Antibody substitutions at an aromatic surface of a HicA family toxin

The site on this type II toxin-antitoxin system HicA family toxin, from Haloferacales, poses a mixed chemical problem. Aromatic side chains lie among acidic residues, serines and glycine-containing loops, so a binder must cover nonpolar surface while leaving charges and backbone groups with partners or access to water. The binder here is an antibody Fv.

Target sequence: MSGPPRDFSGREIVSVLSSFGYRKDRQRGSHAIMKYTNPDTNEVRTVTVPLHDRVKIGTLQSIAEQCGADDFDAWCRWIDEHR

Starting Fv: VH: QVQLPESGPRLVKPSETLSLTCSVSGESISRSIALWTWIRQHPGKGLEWIGNIMYTGHPKYSPSLKTRLTISIDTSKNQFYLRLNSATAADTAVYYCARLPFELPFGIFVPTHMDVWGQGTTVTVSS VL: DIVMTQSPLSLPVTPGEPASISCRSSQSLVNAYGKNNLDWYLQKPGQSPQLLIYLATTRASGVPDRFSGSGSGTYFTLKISRVEAEDVGVYYCMQYRRLRITFGQGTKVEIK

Structure prediction before any mutation:
Amino acid sequence: MSGPPRDFSGREIVSVLSSFGYRKDRQRGSHAIMKYTNPDTNEVRTVTVPLHDRVKIGTLQSIAEQCGADDFDAWCRWIDEHR
Amino acid sequence: QVQLPESGPRLVKPSETLSLTCSVSGESISRSIALWTWIRQHPGKGLEWIGNIMYTGHPKYSPSLKTRLTISIDTSKNQFYLRLNSATAADTAVYYCARLPFELPFGIFVPTHMDVWGQGTTVTVSS
Amino acid sequence: DIVMTQSPLSLPVTPGEPASISCRSSQSLVNAYGKNNLDWYLQKPGQSPQLLIYLATTRASGVPDRFSGSGSGTYFTLKISRVEAEDVGVYYCMQYRRLRITFGQGTKVEIK
Repeated sequence: MSGPPRDFSGREIVSVLSSFGYRKDRQRGSHAIMKYTNPDTNEVRTVTVPLHDRVKIGTLQSIAEQCGADDFDAWCRWIDEHR
Repeated sequence: QVQLPESGPRLVKPSETLSLTCSVSGESISRSIALWTWIRQHPGKGLEWIGNIMYTGHPKYSPSLKTRLTISIDTSKNQFYLRLNSATAADTAVYYCARLPFELPFGIFVPTHMDVWGQGTTVTVSS
Repeated sequence: DIVMTQSPLSLPVTPGEPASISCRSSQSLVNAYGKNNLDWYLQKPGQSPQLLIYLATTRASGVPDRFSGSGSGTYFTLKISRVEAEDVGVYYCMQYRRLRITFGQGTKVEIK
């Protein structure tokens, strides 16, 4: 089974996260700090996204992990389907 | 049990605004991770998706209705709404509301299935 | 938008015989987890639609095992192994692979 696309920009990632309830908490240089508060549990998740035109695969894996993903390919498919 | 009764006027005059309310009981819209949906069915025809609104307040609309359509949510009343401006006889239909939950099972948002439907409300657009 | 095409649109049946309805999508319905975002609904006369099958193959709670769903990607089938009189109505497939949901045209199943 071939893997999903992995050529995402930071802005594409921020856009998808925002559409599902993440908020841009602040920006630190070329990095967006995204915050999600679960409306049922009040659990908070913070994700740092570099705003590069093409985010390197190691950094994509880190972003997915910060989102709480344990399946990187599923996370990439999700980003791709909503970008 | 979650229930989604639809309410609003049964008769709407042409050129007026068709306005419907879906009242959510058995759960809180503000605590629900779900897509709140409007569907209609013209007499003798199939189901047509009208639009939906994400629990975050972000709507999506059917392209054929987009210029006349507003879907909104009021978490304090636990309701979501349909407004269809400039009604015509072609808008005569049974209108349903429905819920599509998301799960967040690993840091992504996954729609599950449309598990709850309202009973439907008939709206006639006629002089 | 993803176009959903059902066949046949009208299906007269004899009780006790099998029935089969197909649904084709213009794009793959496989989601991020490899499941198909495709539901089947039955709308009995005078009622709201009720869920029969979700994720292409999973029967909803309380649905008899004579109903089964199959298929993947762009082609899906609903089968009724032995049609009963209570199974009459209009069957719809629905995709939710995109948030812009679309339905098939419906298949009217009736006793001949």

The structures and outcomes below are computed with a structural model, and although plausible they have not been checked by experiment. HC and LC denote the antibody's heavy and light chains, and numbering is sequential along each chain rather than by an antibody scheme. Each design is built on, and compared with, the best one so far, called the template.

1. LC Y96S, in CDR-L3, comes out ahead in the prediction. Neither the tyrosine nor the smaller serine makes a lasting contact with the target, and HC L104 loses its packing against target Y36, so the contacts do not explain the gain. The substitution is carried forward.

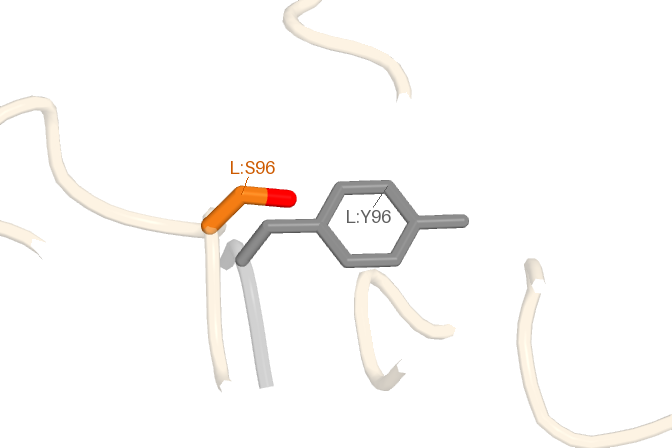
LC Y96S, with no target residue near enough to draw; close-ups show the old side chain in gray, the new one in orange and target residues in blue. Each close-up shows one of several predicted models, with close polar atoms joined by dashes; the text counts only contacts that most of the models share.

2. HC F106K, in CDR-H3, puts the design far ahead. The phenylalanine rests against target D70, and the lysine does the same. A flexible, positively charged side chain probably suits this acidic neighbor better than a nonpolar ring does. This design becomes the template.

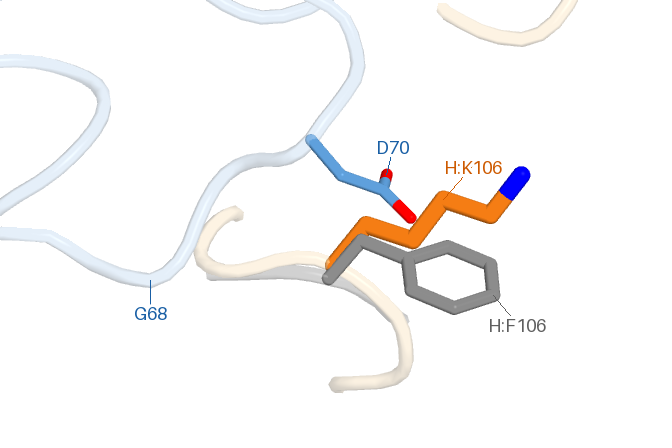
HC F106K beside target G68 and D70.

3. HC R31K and I33L in CDR-H1, with HC G107V in CDR-H3, come out far behind. HC R31 forms a salt bridge to target D40 and, like HC I33, lies against target P39, whereas their replacements only graze the target. The valine presses on target C67, G68 and A69, which the glycine merely brushes. New contacts form with target S18, S19 and E81, but HC M54 leaves target F20, and HC Y55 loses its hydrogen bonds to target Y36 and the F20 backbone. No single substitution can be blamed.

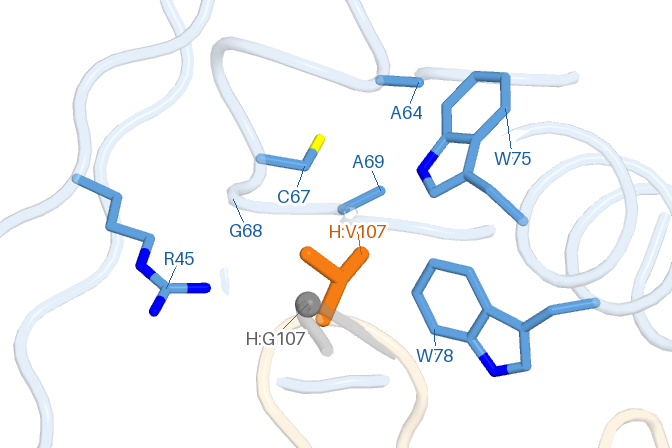
HC G107V near target C67, G68, A69, W75 and W78.

4. HC I33G alone also falls far behind in the prediction. Removing the side chain leaves little contact with target P39, and HC Y55 loses its hydrogen bonds and its own packing on that proline. Gains elsewhere, including a salt bridge from HC K106 to target D70, apparently do not compensate in this template.

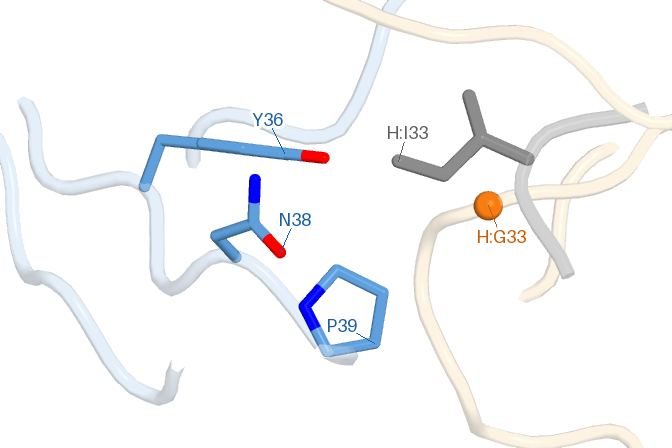
HC I33G with target Y36, N38 and P39.

5. The combination of HC R31M, L104M, K106L and G107H comes out far behind. The model cannot place the antibody reliably, so the new contacts are unknown. Removing the positive charges next to target D40 and D70 may contribute, as may adding bulk near target G68, but these effects cannot be separated.

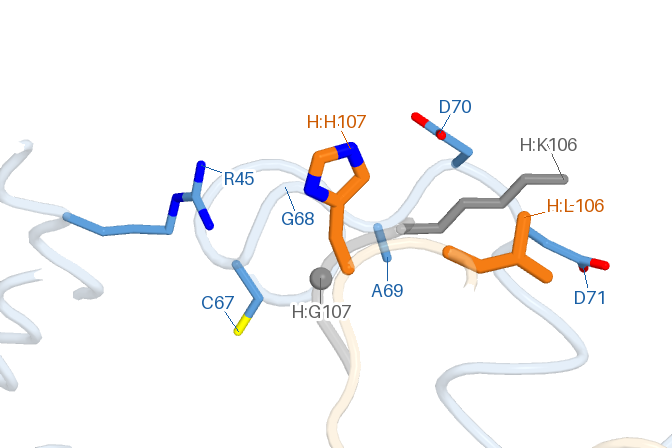
HC G107H and K106L near target R45 and the stretch from C67 to D71.

6. With LC L99P, in CDR-L3, the design lands far behind. The leucine lies against target F20 and H82, while the proline variant has no dependable modelled arrangement. Proline shortens the side chain's reach and constrains the backbone, which this template may be unable to accommodate.

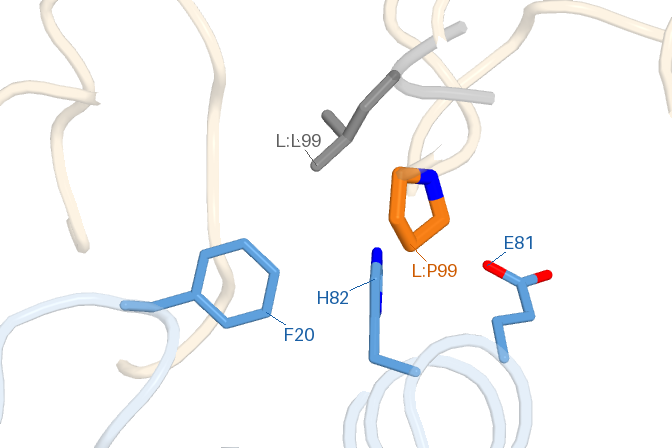
LC L99P with target F20, E81 and H82.

7. HC I108Y, in CDR-H3, comes out far behind in the prediction. The isoleucine fits against A74, W75 and W78 on a target helix. With tyrosine the complex is too uncertain to interpret, so a poor fit of the larger, more polar ring is only a possibility.

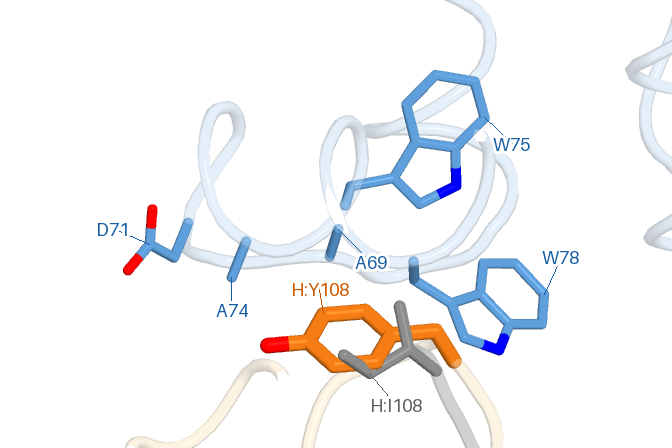
HC I108Y near target A74, W75 and W78.

8. HC S32G, in CDR-H1, leaves the design far behind. Neither residue holds a contact with the target, yet HC Y55 loses its hydrogen bonds and its packing on target P39. HC R31 gains a hydrogen bond to that proline's backbone, and HC K106 a salt bridge to target D70. The effect seems indirect, perhaps through a shift in how the loops sit.

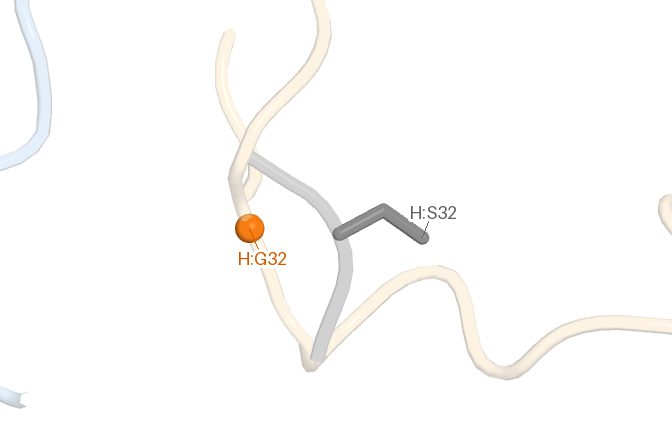
HC S32G, with the old binder laid onto the new pose and no target residue close enough to draw.

9. HC H58Y, in CDR-H2, comes out behind. The tyrosine settles against target S18 and S19, which the histidine only skims, but HC Y55 again loses its hydrogen bonds. The added packing may come at the cost of fit nearby. Design 2 remains the template.

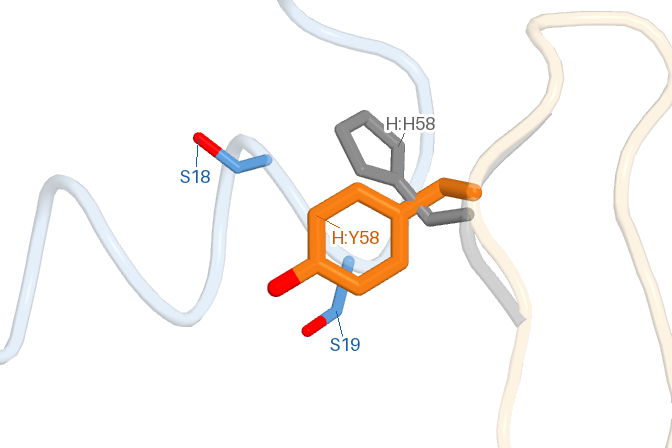
HC H58Y beside target S18 and S19, with the old binder laid onto the new pose.

10. HC I33G, together with HC P105I and H113G in CDR-H3, comes out ahead in the prediction. The contact between HC I33 and target P39 disappears, and neither CDR-H3 position engages the target before or after. HC Y55 loses the same contacts as in design 4, but now HC S32 meets target Y36, HC M54 meets target G21 and HC H58 meets target S18. Since HC I33G alone falls far behind, one or both companions appear to change its context, possibly by reshaping CDR-H3. All three substitutions enter the template.

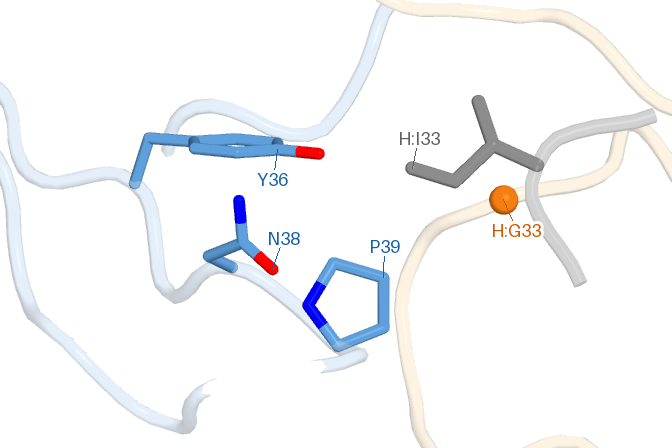
HC I33G near target Y36, N38 and P39.

11. On the new template, HC S32G comes out about level. The serine's packing on target Y36 gives way to a glancing contact with target P39, and HC H58 leaves target S19. Meanwhile HC Y55 gains packing and a backbone hydrogen bond at target G21, which may balance the losses. The substitution is not kept.

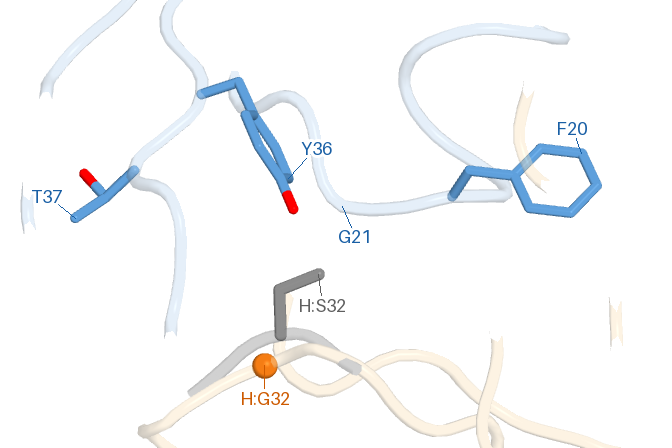
HC S32G with target F20, G21, Y36 and T37.

12. HC S32D drops the design far behind. The aspartate does not keep the serine's contact with target Y36, HC R31 comes off target P39, and LC A32 loses its backbone hydrogen bond to target R77, although HC H58 gains a hydrogen bond to target S19. A negative charge may be poorly suited to a loop facing target Y36 and D40.

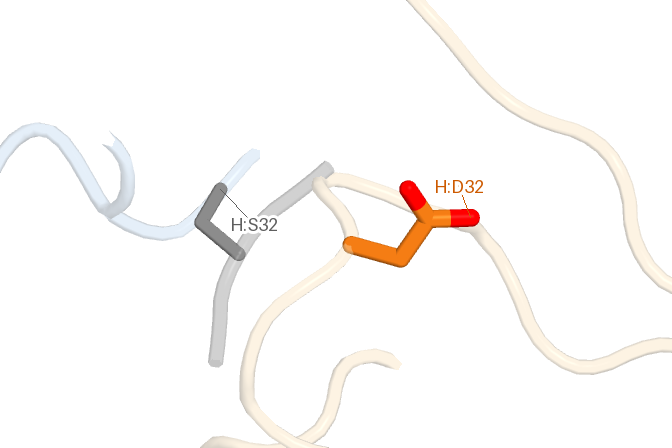
HC S32D, with the old binder superimposed on the new pose and no target residue within drawing range.

13. HC F109M, in CDR-H3, comes out far behind in the prediction. Methionine reaches the same target residues as phenylalanine, namely F20, Y22, Y36 and W78, and retains the backbone hydrogen bond to W78. Elsewhere, hydrogen bonds are gained at target G21 and T37 and lost at target R77. The contacts alone do not explain so large a change, but a flat ring plausibly fills this aromatic cluster better than a flexible thioether.

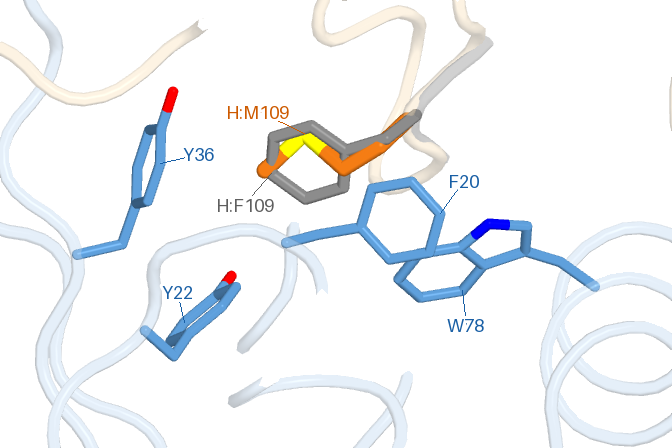
HC F109M among target F20, Y22, Y36 and W78.

14. The design carrying HC G107P finishes far behind. Proline rests on target A69 and W75, where glycine makes only light contact, but its neighbors let go: HC L104 of target Y36, HC K106 of its packing on target D70, and HC I108 of target A74. Glycine's small size and backbone freedom probably help seat this part of CDR-H3.

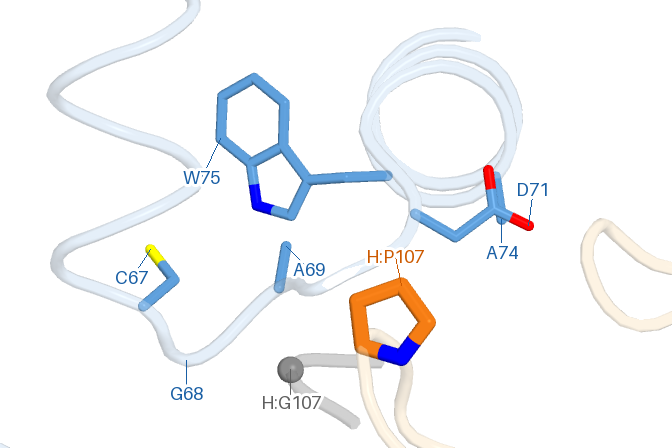
HC G107P near target G68, A69, A74 and W75.

15. HC S32I comes out behind. Despite being more hydrophobic, isoleucine does not take over the serine's packing on target Y36 and scarcely reaches target P39, where HC R31 loses its contact. A bulky, branched residue seems to fit this position poorly.

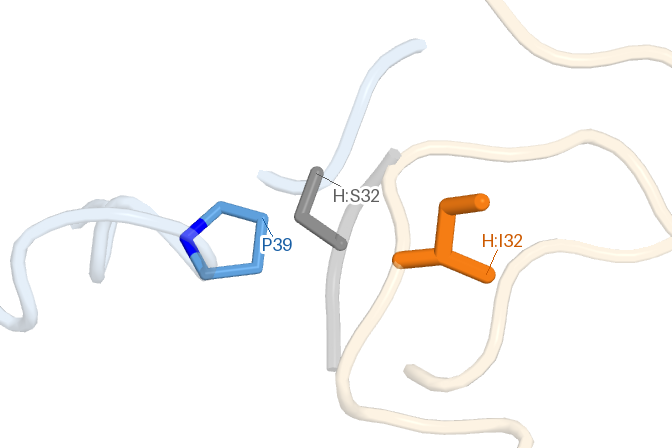
HC S32I beside target P39, with the old binder laid onto the new pose.

16. HC S32G and M54A, combined with LC Y33A and L99P, come out ahead in the prediction. In CDR-H2, HC M54 covers target F20 and G21, whereas the alanine sits on target S19 and F20. HC G32 only brushes target G21 and Y36, LC A33 in CDR-L1 gives up the tyrosine's contact with target A74, and LC P99 meets target H82 instead of F20. HC L35 now reaches target F20, HC Y55 lies on target G21, and HC T56 hydrogen bonds to the backbone of target S18. Against this, HC K106 loses a salt bridge to target D70, and HC I108 leaves target A74 and W75. Smaller side chains may let the heavy chain settle around target F20, though no substitution can be credited alone. All four are carried forward.

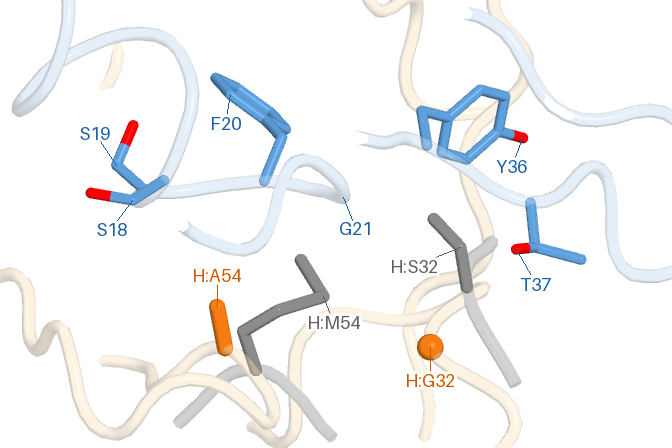
HC M54A and S32G with target S18, S19, F20, G21 and Y36.

17. HC H58F, I108F and F109P, with the reversion LC P99L, put the design far behind. HC F58 keeps the histidine's contacts with target S15, S18 and S19, HC F108 extends from target W78 to A69, A74 and W75, and LC L99 returns to target F20. HC P109, however, no longer reaches target G21, Y22 or Y36, and HC L35 and A54 come away from target F20. A cost for removing the HC F109 ring would agree with design 13, but it is not isolated here.

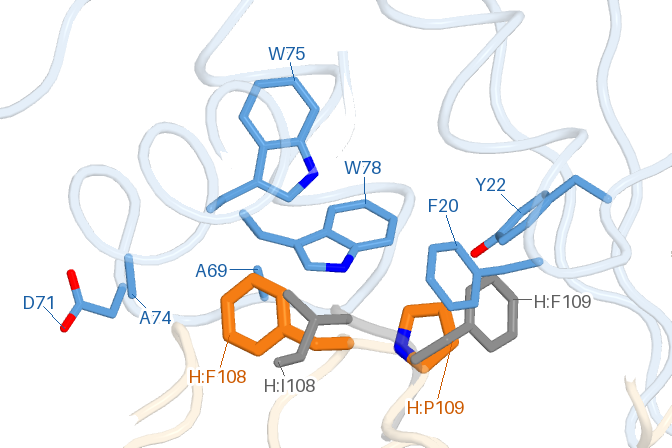
HC F109P and I108F near target F20, Y22, A74, W75 and W78.

18. HC Y55S, I108V and F109M together come out far behind in the prediction. The serine loses the tyrosine's contact with target G21, and the valine touches target W75 as well as W78. The methionine stays in the aromatic cluster and gains a backbone hydrogen bond to target W78, but misses target G21. Although some packing appears elsewhere, HC F102, L104 and K106 withdraw from target G21, Y36 and D70 respectively, suggesting that the substitutions jointly unsettle CDR-H3.

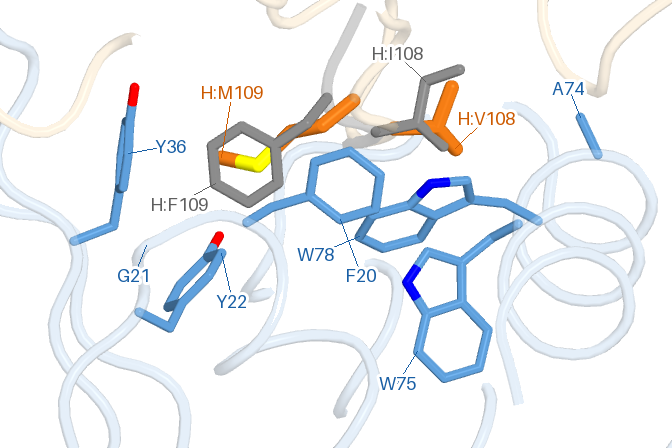
HC F109M and I108V near target F20, Y22, Y36, W75 and W78.

Design 16 is the best overall, coming out far ahead of the starting Fv with a confidently predicted interface. It carries HC S32G, I33G, M54A, P105I, F106K and H113G, and LC Y33A, Y96S and L99P.

Final Fv: VH: QVQLPESGPRLVKPSETLSLTCSVSGESISRGGALWTWIRQHPGKGLEWIGNIAYTGHPKYSPSLKTRLTISIDTSKNQFYLRLNSATAADTAVYYCARLPFELIKGIFVPTGMDVWGQGTTVTVSS VL: DIVMTQSPLSLPVTPGEPASISCRSSQSLVNAAGKNNLDWYLQKPGQSPQLLIYLATTRASGVPDRFSGSGSGTYFTLKISRVEAEDVGVYYCMQSRRPRITFGQGTKVEIK

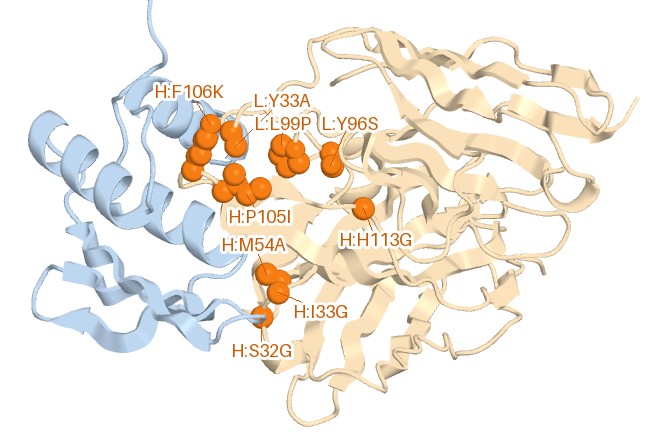
The whole final complex, with the target in pale blue, the binder in pale orange and side chains that differ from the start as orange spheres.

The predictions favor an interface centered on phenylalanine at HC 109, set among target F20, Y22, Y36 and W78 and supported by the nonpolar HC L35, F102, L104 and I108. They favor glycine at HC 107, whose backbone hydrogen bonds to that of target G68. At the acidic edges they favor basic side chains, with HC R31 at target D40, HC K106 at target D70, and LC R97 and R98 at target E81, although only the lysine's benefit is isolated. Small residues at HC 32 and 54 suit the final arrangement, in which CDR-H2 lies along target S15 and S18 to G21.

The predictions disfavor replacing the HC 109 ring, putting proline at HC 107, tyrosine at HC 58 or 108, or aspartate or isoleucine at HC 32. Other preferences depend on context: HC S32G, HC I33G and LC L99P each fall far behind alone on an earlier template, yet all belong to the favored combination.